Side-chain swaps in a helical minibinder against IF-1

The target was bacterial translation initiation factor IF-1.

Target sequence: MVKEKNDAIELIGRVMKCLPNTKFLVEIRDTNKPEEKFTVECYLSGKMRVHYIKIIVGDVVTVEMSPYDLSKGRIIYRHNKNLEEVLKEREQGTQEQK

Starting binder sequence: HEELSEEERERREIEALIRRNEIRNAETRREMRRVRRLIKEAEEAGEEERAEELIEELGALKLMYKVIQQFIDKLKRRQ

Co-folded model of the target and the binder:
Amino acid sequence: MVKEKNDAIELIGRVMKCLPNTKFLVEIRDTNKPEEKFTVECYLSGKMRVHYIKIIVGDVVTVEMSPYDLSKGRIIYRHNKNLEEVLKEREQGTQEQK
Amino acid sequence: HEELSEEERERREIEALIRRNEIRNAETRREMRRVRRLIKEAEEAGEEERAEELIEELGALKLMYKVIQQFIDKLKRRQ
Repeated sequence: MVKEKNDAIELIGRVMKCLPNTKFLVEIRDTNKPEEKFTVECYLSGKMRVHYIKIIVGDVVTVEMSPYDLSKGRIIYRHNKNLEEVLKEREQGTQEQK
Repeated sequence: HEELSEEERERREIEALIRRNEIRNAETRREMRRVRRLIKEAEEAGEEERAEELIEELGALKLMYKVIQQFIDKLKRRQ
């Protein structure tokens, strides 16, 4: 199976804990409903590893999740903004412009 | 020839993935119903701390359901 890119979705989360072997526990937050959150174990994308992107607790990240395996996520981007700012920008970017 | 084309094989794989995720969501809905009942029981028993913990669990299930539904919707658009 070679089609891994187009089936995934991107979610916003915050790093809650750094785990051994360059893994991370990330709390997924996708909307402005604070009670709707879940935690997933994540690893860094190959691109981020090649560029030596450092991830620490509290970082806001974009996580890619695949319909094949919901037990893990892939961190593909580290934001330089807090969670609230990223979520607001995501809402504006996902809504149709009038 | 009876060999499946690469496109037909891909279509069958997408259909199977949709079905798998629909099953996951049915299971998630069942879990949501069970947790909802436990919340009601805790509230009726005056167990506020337990009810709060269950409400957090329900919130996680609600988001998981939405995420899985996004997978399903995206996969259906690819067909």

Everything said here about structures, outcomes and binding comes from computational prediction, not measurement.

The first variant swapped F to H at position 71, in the binder's second helix, and was far inferior to the starting design by the score. F71 had rested against target I9, M65, S66, P67 and L70, a largely nonpolar patch. Histidine instead made hydrogen bonds to target D7 and the backbone of N6, while binder L17, V67 and Q70 lost packing contacts. The new polar bonds apparently could not repay the loss of that hydrophobic fit. The starting design remained the incumbent, the best so far and the basis for the next swap.

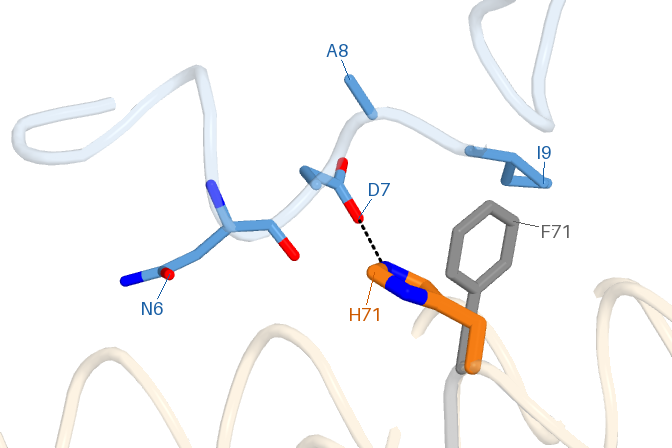
F to H at position 71 near target N6, D7, A8 and I9, with the old binder laid onto the new pose, the old side chain gray, the new one orange and target residues blue. Throughout, dashed lines are the polar contacts of just the one model drawn; the text goes by what most predictions agree on, which may be fewer bonds.

Next, L to E at position 63 was paired with K to S at position 66, both in the second helix. By the score, this variant was far inferior. Binder L63 had nestled among target I28, E36, K37 and F38, and K66 had formed a salt bridge with target E36. The variant could not be placed reliably on the target, so its contacts were unknown. Putting an acid in a leucine's place and removing a salt bridge were both plausible causes.

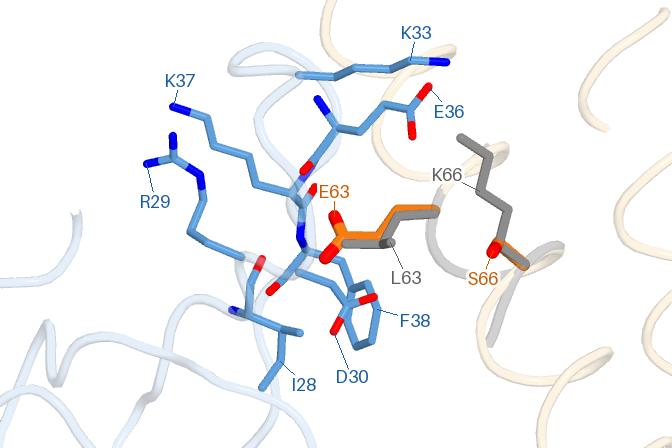
L to E at position 63 and K to S at position 66, with the variant laid onto the earlier design's pose near target I28, K33, E36 and F38.

Swapping Q to Y at position 70 gave a variant about level with the incumbent. Tyrosine lay against target I9, as glutamine had. The aromatic ring found no additional partner and was not retained.

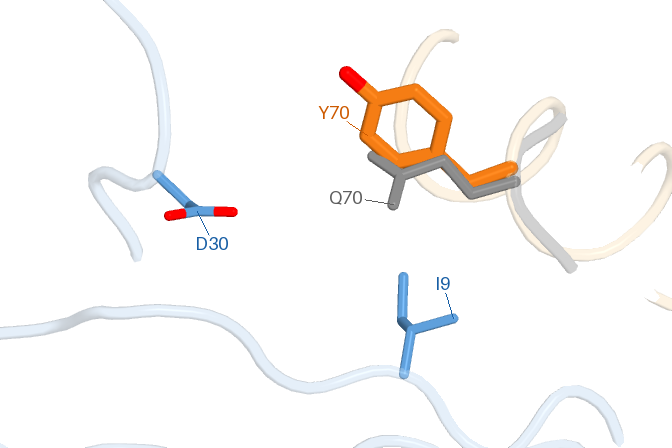
Q to Y at position 70, with target I9 and D30.

With I to D at position 68, the design became far inferior by the score. Binder I68, in the second helix, had touched target L70, and the variant yielded no dependable pose. Aspartate is costly to shield from water and is a poor helix former, so either property might have made it a bad neighbor for that leucine.

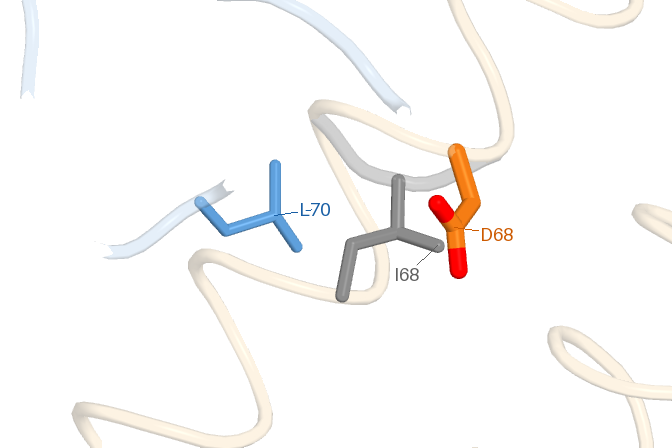
I to D at position 68, with target L70.

A variant combining E to R at position 10 with F to H at position 71 proved inferior. In the first helix, binder E10 had made a salt bridge with target K3, whereas arginine had no lasting contact. H71 touched target D7, I9 and P67 but did not reach M65 or L70. Binder L17, R24 and V67 lost packing contacts, although R20 and M64 gained some. Histidine again appeared to suit this patch poorly, but the starting design's two swaps could not be cleanly separated.

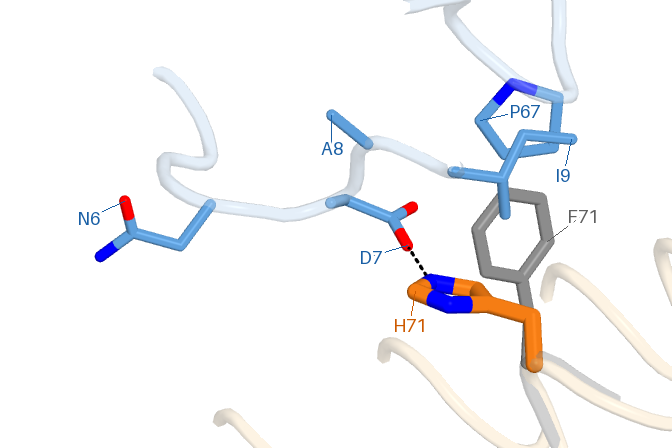
F to H at position 71, with the old binder laid onto the new pose near target D7, I9 and P67.

E to R at position 10 was then joined by Q to R at position 70, and the pair was superior by the score. Binder R10 again gave up the salt bridge with target K3, while R70 kept the contact with target I9. Arginine can lay its long stem on a hydrophobic neighbor and leave its charged tip free, which might have suited a site near target D30. The observed contact changes in the model did not explain the gain, however, and neither swap was tested alone. Both were carried forward in the new incumbent.

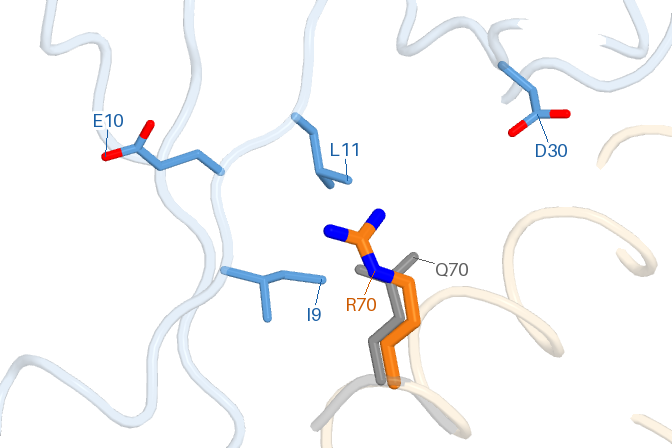
Q to R at position 70, with target I9, E10, L11 and D30.

Changing L to V at position 17, in the first helix, produced an inferior variant. Valine still touched target P67 and Y68, but the hydrogen bonds from binder E13 to Y68 and from binder R24 to the Y68 backbone disappeared. The shorter, branched side chain may have seated this target loop less well for its polar partners.

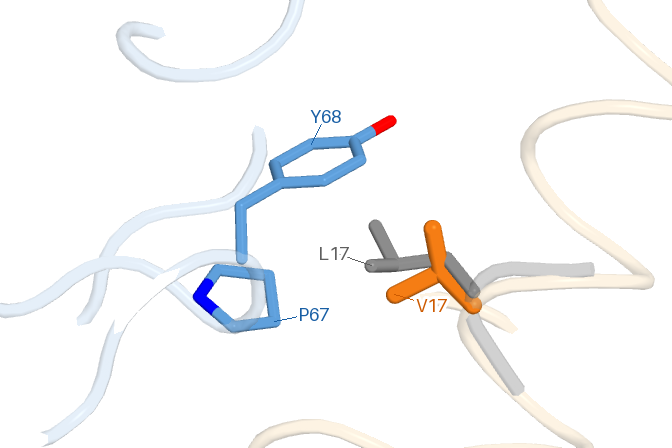
L to V at position 17, with target P67 and Y68.

M to L at position 64 left the score essentially unchanged. Binder M64 had leaned on target F38, which leucine only grazed, and binder A60 also lost touch with that ring. These contacts seemed to have some slack, and the incumbent kept its methionine.

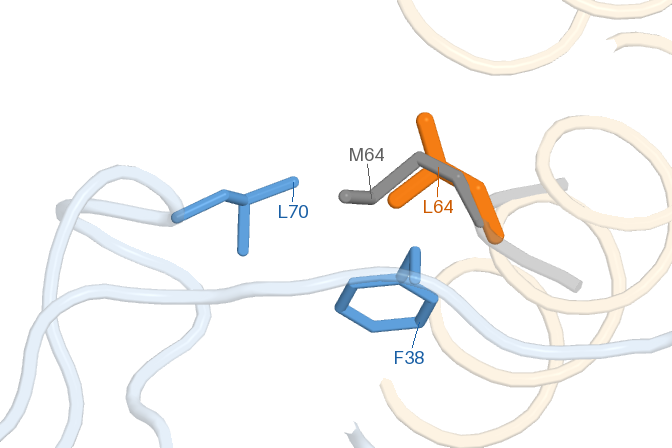
M to L at position 64, with target F38 and L70.

The next variant carried R to I at position 24 and G to T at position 59. It was far inferior to the incumbent. Binder R24, in the first helix, had hydrogen-bonded to the backbone of target P67 and Y68 while lying against L70. Isoleucine kept only the L70 contact, and binder E13 lost its bond to Y68. In the second helix, T59 pressed on target E36, which glycine had merely brushed. The missing hydrogen bonds were a likely cause, though the threonine could have contributed.

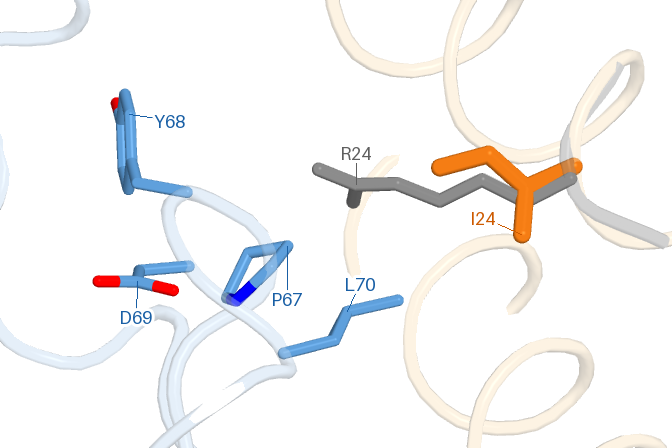
R to I at position 24, with target P67, Y68, D69 and L70.

R to V at position 24, together with M to V at position 64, was also far inferior by the score. Binder V64 maintained contact with target F38, but V24 had no consistent partner. The hydrogen bonds from binder E13 to target Y68 and from binder N21 to the P67 backbone went too. Both variants lacking R24 had a second swap, yet together they suggested that this loop needed arginine's reach and hydrogen-bond donors.

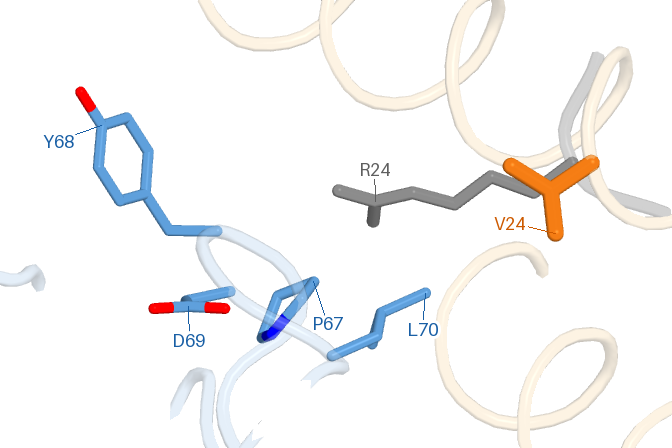
R to V at position 24, with target P67, Y68, D69 and L70.

When L was swapped to W at position 63, the result was far inferior. Tryptophan touched the same target residues as leucine had in the incumbent: I28, R29, D30, E36, K37 and F38. The contacts therefore offered no explanation. The large, rigid ring may simply have been a poor shape for a site that accommodated leucine.

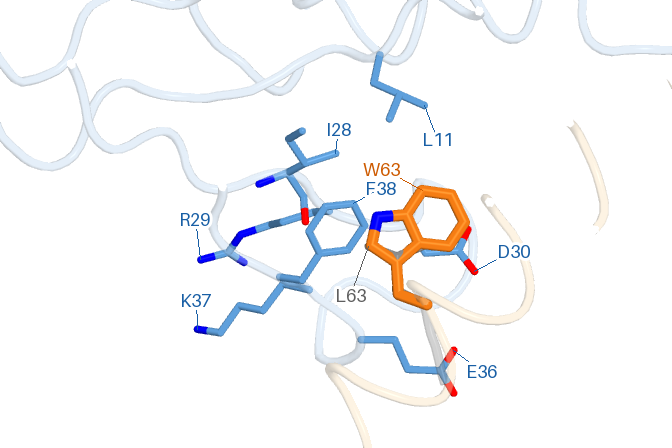
W in place of L at position 63, with target I28, R29, D30, E36, K37 and F38.

R to K at position 20, in the first helix, scored about the same as the incumbent. Arginine had donated a hydrogen bond to the backbone of target Y68, and lysine made only glancing contact with that residue. This particular bond seemed dispensable, but the swap offered no advantage and was dropped.

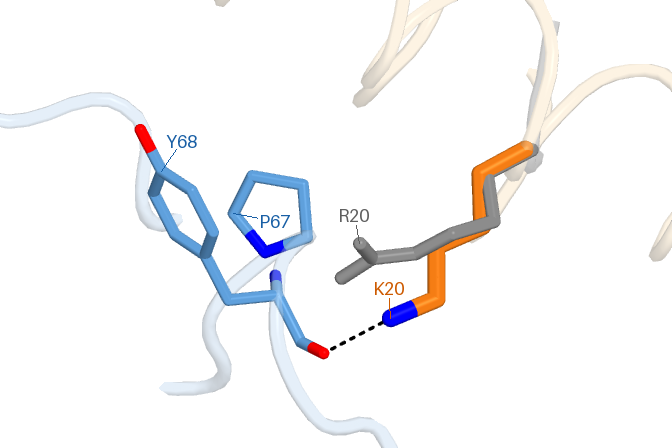
R to K at position 20, with target P67 and Y68.

Replacing K with F at position 74 made the design far inferior by the score. Near the end of the second helix, binder K74 had hydrogen-bonded to the backbone of target N6 and A8 and rested against D7. Phenylalanine scarcely reached D7. A lysine's ammonium group can satisfy exposed backbone carbonyls and a phenyl ring cannot, which probably accounted for the decline.

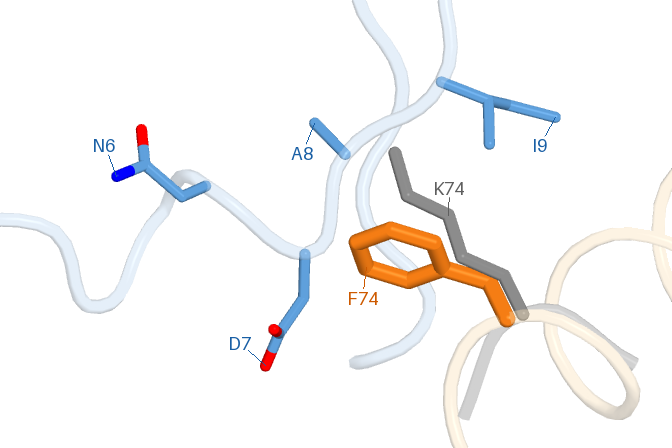
K to F at position 74, with target N6, D7, A8 and I9.

The variant with F to M at position 71 was superior to the incumbent. Methionine preserved the contacts with target I9, M65, S66, P67 and L70, although the one with A8 lapsed, as did binder R24's hydrogen bond to the Y68 backbone. No added contact explained the improvement. A flexible hydrophobic chain may have conformed to the patch better than a rigid ring, without histidine's polarity. This variant became the incumbent.

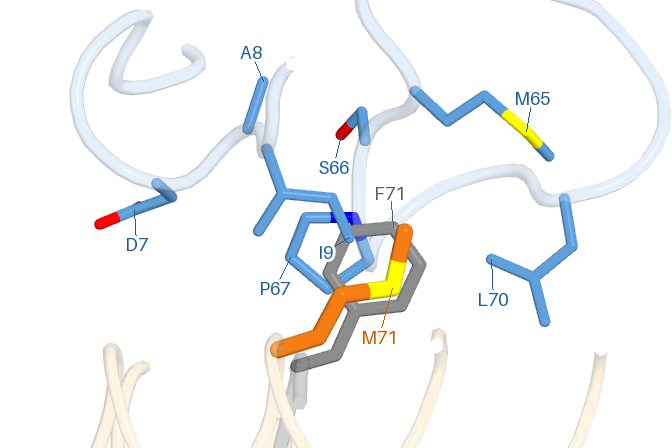
F to M at position 71, with target A8, I9, M65, S66, P67 and L70.

G to N at position 59 and K to R at position 76 together made no appreciable difference to the score. Binder N59 settled against target E35 and E36, which glycine had only skimmed, while binder E13 lost its hydrogen bond to target Y68. Neither side chain at position 76 engaged the target steadily. The added contact brought no net benefit, and neither swap was kept.

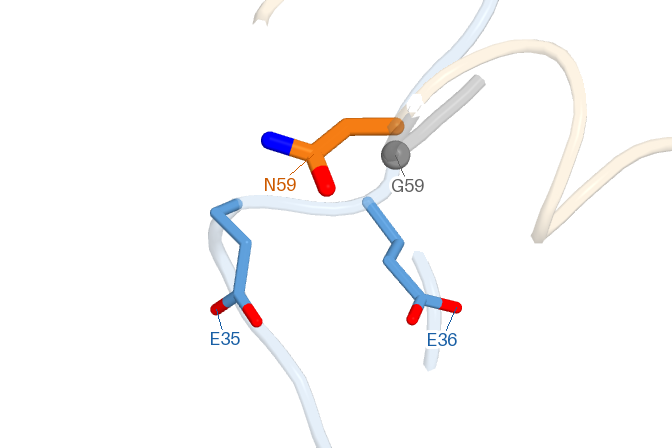
G to N at position 59, with target E35 and E36.

Pairing R to L at position 20 with M to L at position 71 gave another near tie. Position 20 stayed peripheral, trading a faint contact with target Y68 for one with P67. Binder L71 touched target A8, I9, S66 and P67 but not M65 or L70. Binder R24 regained its bond to the Y68 backbone, and V67 lost contact with target I9. Leucine thus seemed an acceptable hydrophobic occupant of position 71, at least in this pairing, but the incumbent stood.

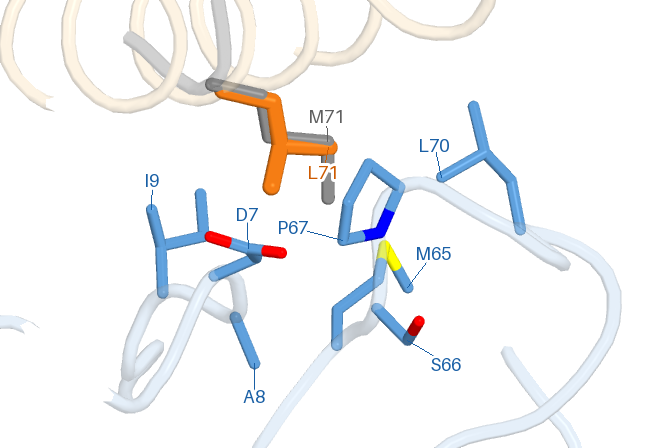
M to L at position 71, with target A8, I9, M65, S66, P67 and L70.

K to D at position 66, combined with K to L at position 74, was inferior by the score. Binder K66 had bridged to target E36 despite the nearby positive charge of target K33, whereas aspartate held no stable contact. L74 still touched target D7 but could not hydrogen-bond to the backbone of N6 and A8. Either loss might have mattered, and the latter echoed the phenylalanine swap.

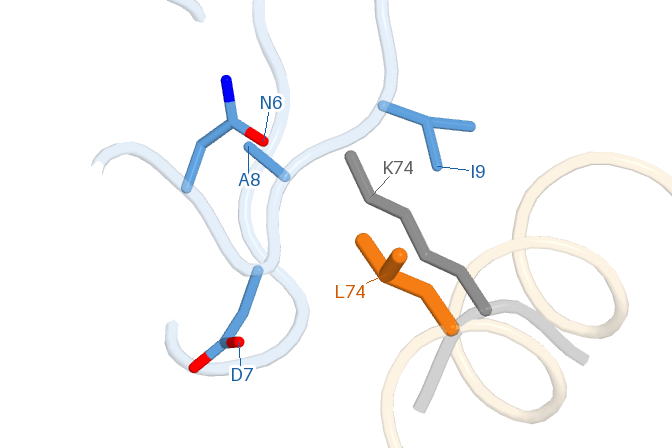
K to L at position 74, with target N6, D7, A8 and I9.

The best design overall carried E to R at position 10, Q to R at position 70 and F to M at position 71. It was superior to the start by the score, and its interface was predicted with confidence. In this model, binder R70 also formed a salt bridge with target D30 and a hydrogen bond to the backbone of target E10, though it lay near the like-charged target R90.

Final binder sequence: HEELSEEERRRREIEALIRRNEIRNAETRREMRRVRRLIKEAEEAGEEERAEELIEELGALKLMYKVIQRMIDKLKRRQ

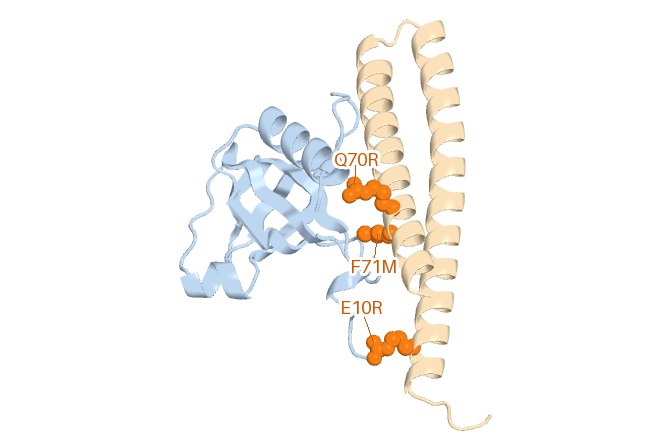
The whole final complex, with the target pale blue, the binder pale orange and the side chains that differ from the start as orange spheres.

The predictions favored a hydrophobic stripe along the binder's second helix: leucine at 63 against target I28 and F38, valine at 67 against I9, L11 and F38, isoleucine at 68 against L70, and methionine at 71 between I9, M65 and P67. Around it they favored long, basic side chains, with K74 reaching the target backbone at N6 and A8 and, on evidence from paired swaps, K66 meeting E36 and R70 near D30. On the first helix, the preferred residues were L17 against target P67 and Y68 and, again from paired swaps, R24 bonding to that loop's backbone. Binder positions 20, 59, 64 and 76 tolerated some change without gain. The predictions argued against acids or histidine in the hydrophobic stripe, tryptophan at 63, valine at 17, and nonpolar replacements for the hydrogen-bond donors at 24 and 74.